Designing a minibinder against a RelE/ParE family toxin

An arginine stands where the target's first strand gives way to a helix, at the edge of a site that mixes glutamates with leucines and tyrosines. The target is a type II toxin-antitoxin system toxin of the RelE/ParE family, from Spartobacteria. All structures and binding effects here are computed, not measured.

Target sequence: MHVELLRGAEADLLEVYVRLEEVRPGLGERFYRTLDAAFERLPNYPEMAPVYRGVYRRLVLRPFGFGIFYAIESDRLMVGAILDLRQDPESIERRLSR

Starting binder, 68 residues: QPKIDYDNQLERLQKKHGPLRGAKIFVNLLEKILNNQGVQSFSKEQKEEKKEAHKEAKKLEKKLKKEQ

This is the structural model for those sequences.
């Protein structure tokens, strides 16, 4: 089982990294390390994050307050979004309903 | 599918960190992503896009280093 980032999640990763670097030098790097560690754990514990809505599970990245939204599909963990959890829930829903 | 604007992301890093350091940060980020294929996977198209963006950013970094 392995993690696959769909195009939307790829775009999210880059956007979040750059945005965090704009806030403070080095913060994007810390985000990346935290994300990478989560991606190493997920294949071993694919159900570790609770079901959020529909097929999506939401793994919270602490202390950043971002969620990794993923679905389990056969032998893959399909990451569809990496989103700031402080944003409007409707905005999150729009991303996930595609 | 959404199209990633690598030039915009590079420019944002350069605005915050300066032209050379911003380019170096962007090159290093893309290298980490490209070298981390065992943990994260991307489609063939996504990989090629990142390789091309990395190549262009590396070329720019090299040019800016010479201008220093």

The binder meets the target with three helices and a short strand. Each step mutates the incumbent, the best binder so far, and is compared with it.

What does Gln9Leu do in the binder's first helix, where the glutamine hydrogen-bonds to target Glu15 and touches Val18?

Result: The variant is a better predicted binder and becomes the incumbent. Leucine gives up the hydrogen bond but contacts target Leu14 as well as Val18. Covering this nonpolar patch probably outweighs the lost polar contact.

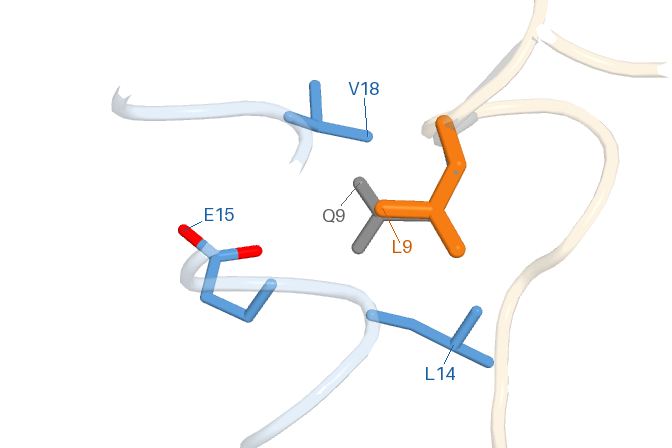
Gln9Leu beside target Leu14, Glu15 and Val18, with the old side chain gray, the new one orange and target residues blue. Only one of the repeated predictions is pictured each time, with dashes for its possible hydrogen bonds; only those that persist from model to model count as bonds in the text.

How do Arg21Glu, Gln40Lys and Phe42Ser fare together? Arg21 has no lasting target contact. Gln40, in the strand, touches target His2 and pairs backbones with Val3, while Phe42 rests on target Leu5 and Glu10.

Result: This design is expected to be a stronger binder, and all three mutations are kept. Lys40 and Ser42 both gain backbone hydrogen bonds to target Leu5, while Glu21 stays out of contact. Longer strand pairing may explain the gain, though this step cannot divide the credit.

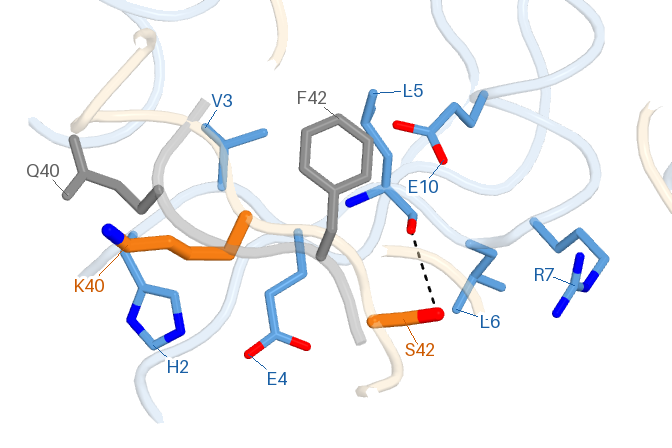
Gln40Lys and Phe42Ser along target residues His2 to Arg7.

What follows from Gln1Met, Lys40Trp and Glu49Ile? Gln1 touches target Arg7, Lys40 pairs with target Val3 and Leu5, and Glu49, in the third helix, forms a salt bridge with Arg7.

Result: The combination is a far poorer predicted binder. Trp40 reaches target Leu5, Leu13, Tyr32 and Phe39, but its backbone pairing disappears, as does the salt bridge. Met1 only grazes the target. Either loss could contribute.

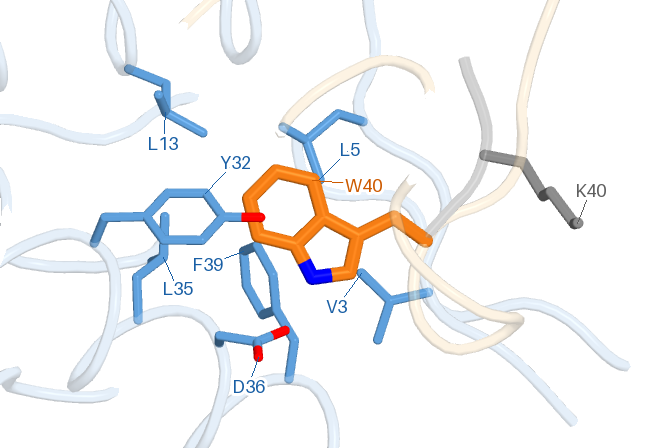
Lys40Trp among target Leu5, Leu13, Tyr32, Asp36 and Phe39.

And Glu49Ile alone, at that same salt bridge with target Arg7?

Result: A much weaker binder is expected. Isoleucine touches the arginine but cannot balance its charge, and binder Ser42 loses its backbone pairing with target Leu5. The salt bridge probably helps hold the neighboring strand in place.

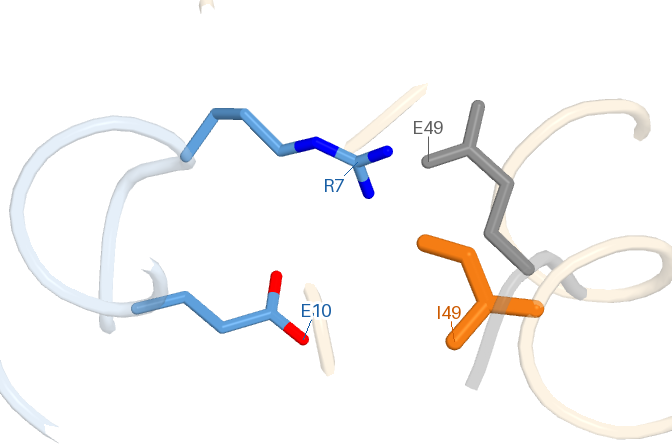
Glu49Ile near target Arg7 and Glu10.

How does the binder take Leu9Phe, Asn36Leu and Lys40Leu? Leu9 covers target Leu14 and Val18, Asn36 hydrogen-bonds to target Tyr32 and Asp36, and Lys40 pairs with the target strand.

Result: The three make a poorer predicted binder. Phe9 keeps the leucine's contacts and Leu40 keeps the pairing, but Leu36 lies against target Tyr32, Asp36 and Phe39 without hydrogen bonds. A nonpolar group beside the aspartate is a plausible cost, though it is not tested alone.

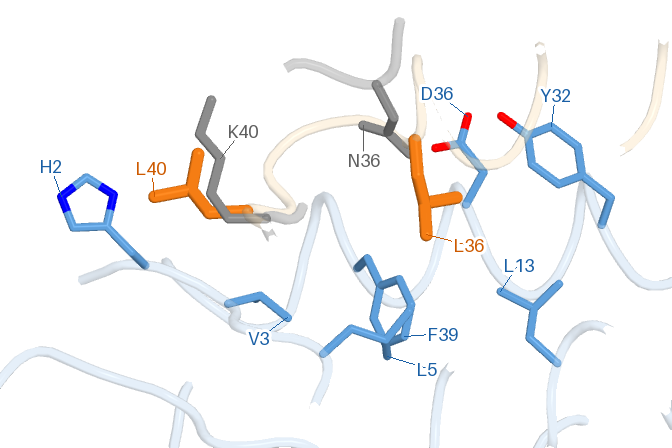
Lys40Leu and Asn36Leu with target Val3, Leu5, Tyr32, Asp36 and Phe39.

What about Gln1Met, Leu9Ala and Ser42Ile? Gln1 lies against target Arg7, Leu9 spans target Leu14 and Val18, and Ser42 bonds to the backbone of target Leu5.

Result: This variant is expected to be a weaker binder. Met1 still touches Arg7, and Ile42 keeps the backbone pairing while adding target Glu4 and Met78. Ala9 no longer reaches Val18, and binder Ile4 and Leu29 lose target Leu14, so thinner nonpolar cover may be responsible.

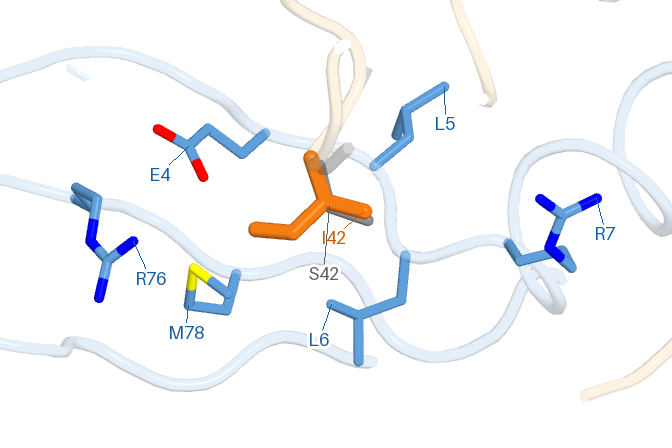
Ser42Ile beside target Glu4, Leu5, Leu6 and Met78.

What happens with Leu9Ile, Leu13Ile and Ser42Glu? Both binder leucines touch target Val18, with Leu9 also on Leu14 and Leu13 on Glu21. Ser42 pairs with target Leu5.

Result: The design is a much poorer predicted binder. Both isoleucines still reach Val18, but Glu42 loses the pairing and merely brushes target Arg7. Repulsion from nearby target Glu10 could contribute, as could isoleucine's lower preference for helices.

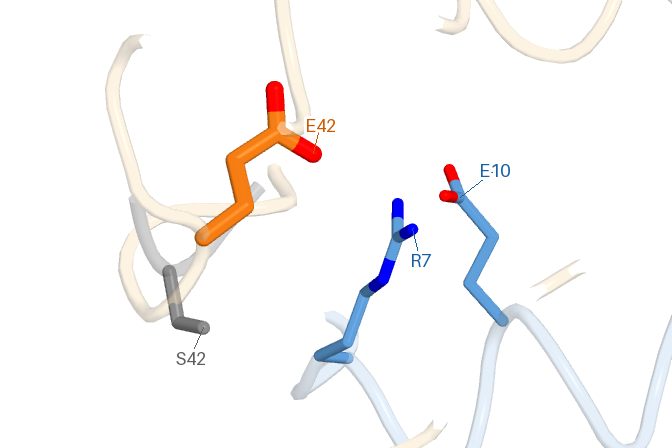
Ser42Glu near target Arg7 and Glu10, with the old binder laid onto the new pose.

Where do Asn28Asp, Lys47Arg and Lys50Leu lead? Asn28 grazes target Glu29, Lys47 makes no regular contact, and Lys50 forms a salt bridge with target Glu10.

Result: They give a better predicted binder, which takes over as incumbent. Asp28 only skims target Tyr17, Arg47 stays clear, and Leu50 hardly meets Glu10. The contacts do not explain the gain, but this salt bridge appears dispensable.

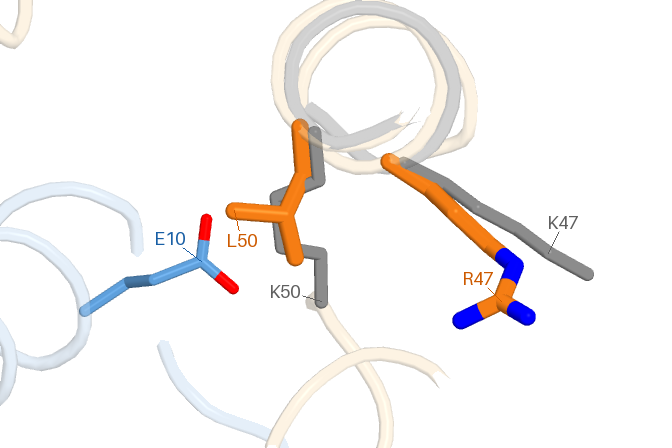
Lys50Leu and Lys47Arg with target Glu10.

What is the effect of Leu13Arg, Leu29Met and Gly38Leu? Binder Leu13 sits on target Val18 and Glu21, Leu29 in the second helix sits on target Leu14 and Tyr17, and Gly38 grazes target Val3.

Result: The variant is expected to be a far weaker binder, and no reliable bound arrangement emerges. A charge beside the nonpolar patch, altered packing at position 29 or a less flexible loop could each be at fault.

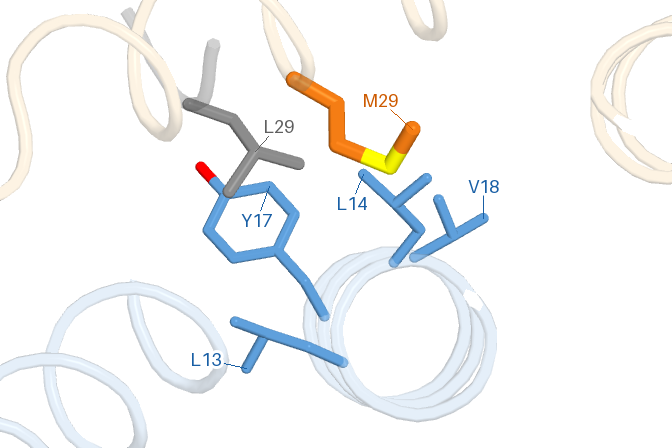
Leu29Met near target Leu13, Leu14, Tyr17 and Val18.

What does Ser42Phe do, restoring the starting residue where serine bonds to target Leu5 and touches Leu6?

Result: The reversal is a poorer predicted binder. The ring contacts target Leu5, Glu10 and Leu13, but this position's backbone hydrogen bonds vanish. Pairing seems worth more here than the ring's packing, which supports a role for Ser42 in the earlier gain.

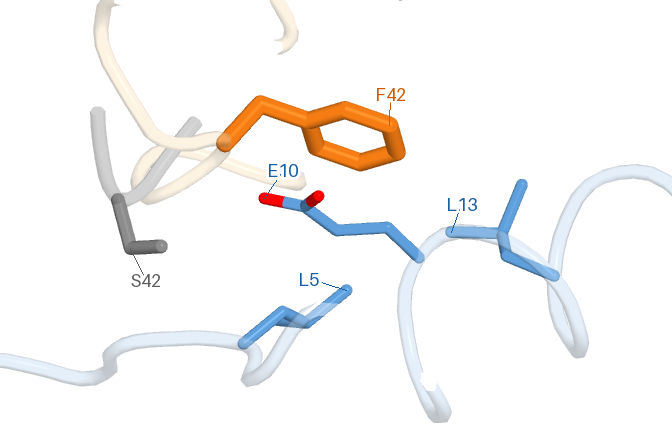
Ser42Phe with target Leu5, Glu10 and Leu13, the old binder laid onto the new pose.

How do Gly38Ser, Lys40Trp and Ser42Ile work together? Gly38 skims target Val3, while Lys40 and Ser42 supply the strand pairing.

Result: The design is an equally good predicted binder, and the incumbent stays. Trp40 nestles among target Val3, Leu5, Leu13, Tyr32 and Phe39 and hydrogen-bonds to Asp36. Ile42 touches target Glu10, Ser38 has no lasting contact, and the pairing passes to binder Ser41. This alternative arrangement seems to make up for what it loses, including both hydrogen bonds of binder Asn36.

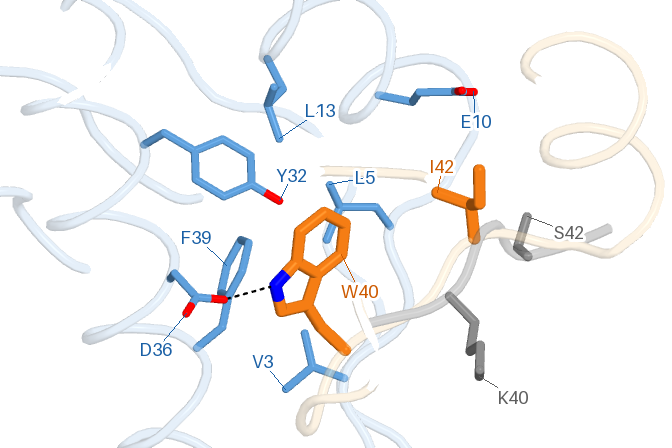
Lys40Trp and Ser42Ile with target Leu5, Glu10, Tyr32 and Phe39, the old binder laid onto the new pose.

What comes of Gln1Met, Ile4Met and Ser41Ala? Gln1 touches target Arg7, Ile4 covers target Glu10, Ala11 and Leu14, and Ser41 hydrogen-bonds to Glu10.

Result: Neither a stronger nor a weaker binder is expected, and the mutations are dropped. Met4 retains Ala11 and Leu14, while Met1 and Ala41 make only glancing contacts. The serine's hydrogen bond looks optional.

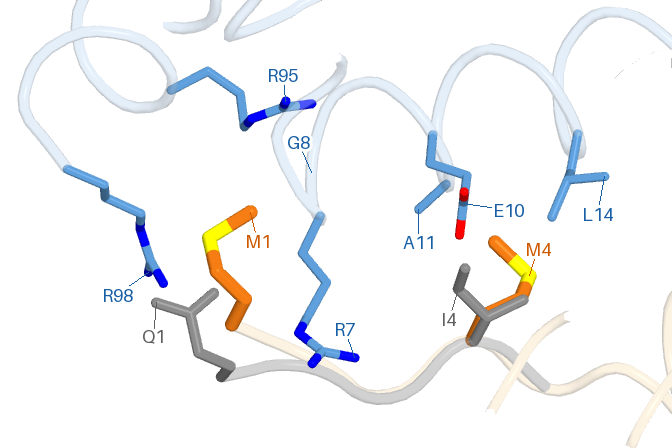
Ile4Met and Gln1Met near target Arg7, Glu10, Ala11 and Leu14.

Does Leu50Met matter, at a position that scarcely reaches target Glu10?

Result: The variant is a comparable predicted binder and is not kept. Methionine rests more fully on Glu10, but a nonpolar side chain probably gains little from a carboxylate.

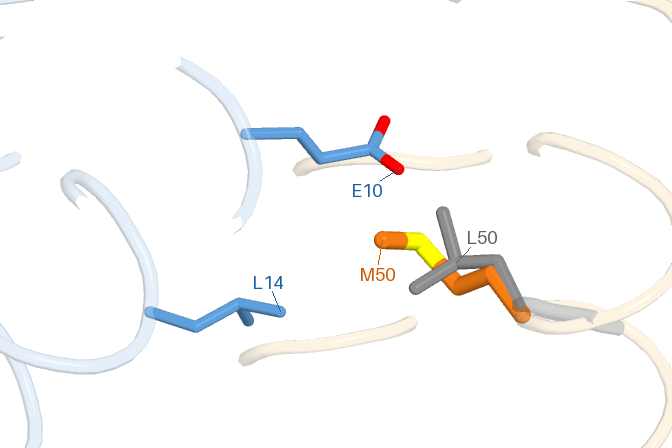
Leu50Met with target Glu10 and Leu14.

What do Lys16Gln, Leu29Ala and Leu50Gln bring? Lys16 hydrogen-bonds to the backbone of target Glu22, Leu29 lies on target Leu14 and Tyr17, and Leu50 grazes target Glu10.

Result: This is a far poorer predicted binder, for which the modelling settles on no dependable complex. Alanine could leave a gap over Leu14 and Tyr17. Both designs that change Leu29 fare badly, although each carries other mutations.

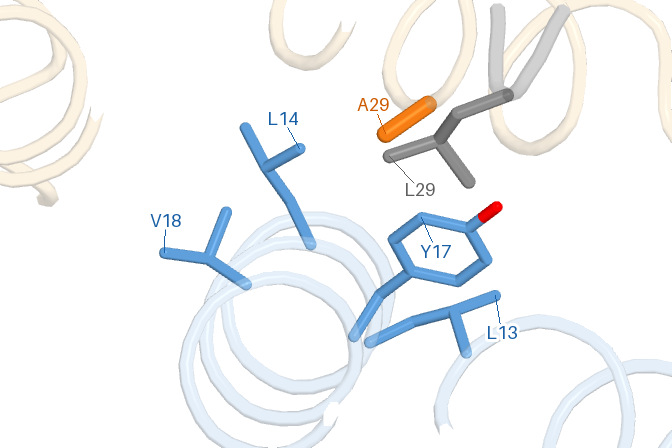
Leu29Ala near target Leu13, Leu14, Tyr17 and Val18.

How about Leu13Ile, Lys16Ile and Ile33Leu? Binder Leu13 contacts target Val18 and Glu21, Lys16 holds target Glu22, and Ile33 covers target Leu13 and Leu14.

Result: The design is expected to be about as strong a binder, so the incumbent remains. Ile13 touches target Tyr17 and Val18, Ile16 touches Glu21 and Glu22, and Leu33 keeps both target leucines. Nonpolar cover is preserved, which probably explains the tolerance and points away from Leu13Ile as the cause of the earlier loss.

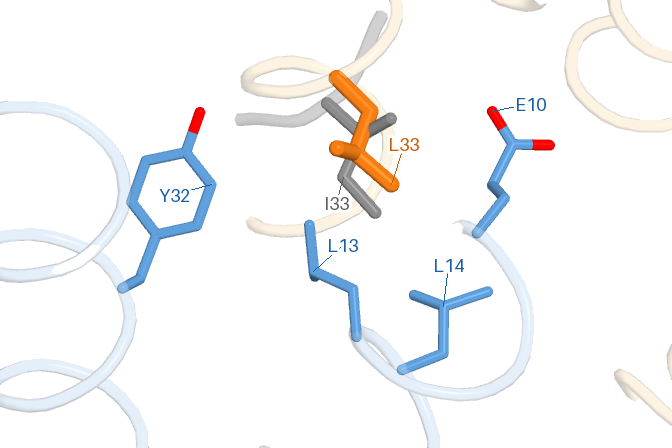
Ile33Leu with target Leu13, Leu14 and Tyr32.

What changes with Gln1His, Leu30Arg and Val39Ala? Gln1 touches target Arg7, Leu30 brushes target Leu14, and Val39, in the strand, fits against target Val3, Leu5 and Phe39.

Result: A much weaker binder is expected. His1 and Arg30 barely meet the target, Ala39 loses steady contact, and binder Lys40 no longer pairs with target Val3. Losing the valine may loosen the strand, though the new charge near Leu14 could also hurt.

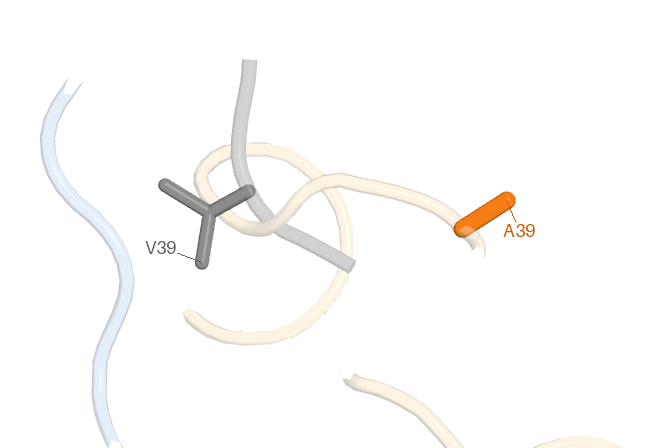
Val39Ala, with the old binder laid onto the new pose and no target residue near enough to draw.

The best design overall comes from the eighth step and carries Gln9Leu, Arg21Glu, Asn28Asp, Gln40Lys, Phe42Ser, Lys47Arg and Lys50Leu. It is a far better predicted binder than the start, with a confidently modelled interface.

Final binder: QPKIDYDNLLERLQKKHGPLEGAKIFVDLLEKILNNQGVKSSSKEQREELKEAHKEAKKLEKKLKKEQ

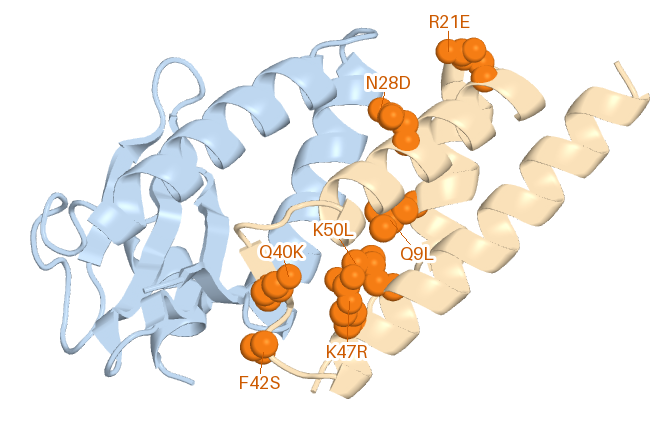
The final complex, with the target pale blue, the binder pale orange and side chains that differ from the start as orange spheres.

What does this target want from a binder? The predictions favor medium-sized nonpolar side chains at binder positions 4, 9, 13, 29 and 33, covering target Leu13, Leu14, Tyr17 and Val18. They favor backbone pairing with target Val3 and Leu5, with serine at binder position 42 and valine at 39, although tryptophan at 40 can support an alternative arrangement. Glutamate at 49, facing target Arg7, has the clearest support among the charged residues. The best design also keeps binder Arg12 bridging target Glu15 and Glu22, and binder Asn36 bonded to target Tyr32 and Asp36.

The predictions argue against a nonpolar replacement for Glu49 and against phenylalanine at 42. More tentatively, since these changes come only in combinations, they discourage glutamate at 42, shrinking positions 9, 29 or 39 to alanine, and adding arginine at 13 or 30 beside the nonpolar patch.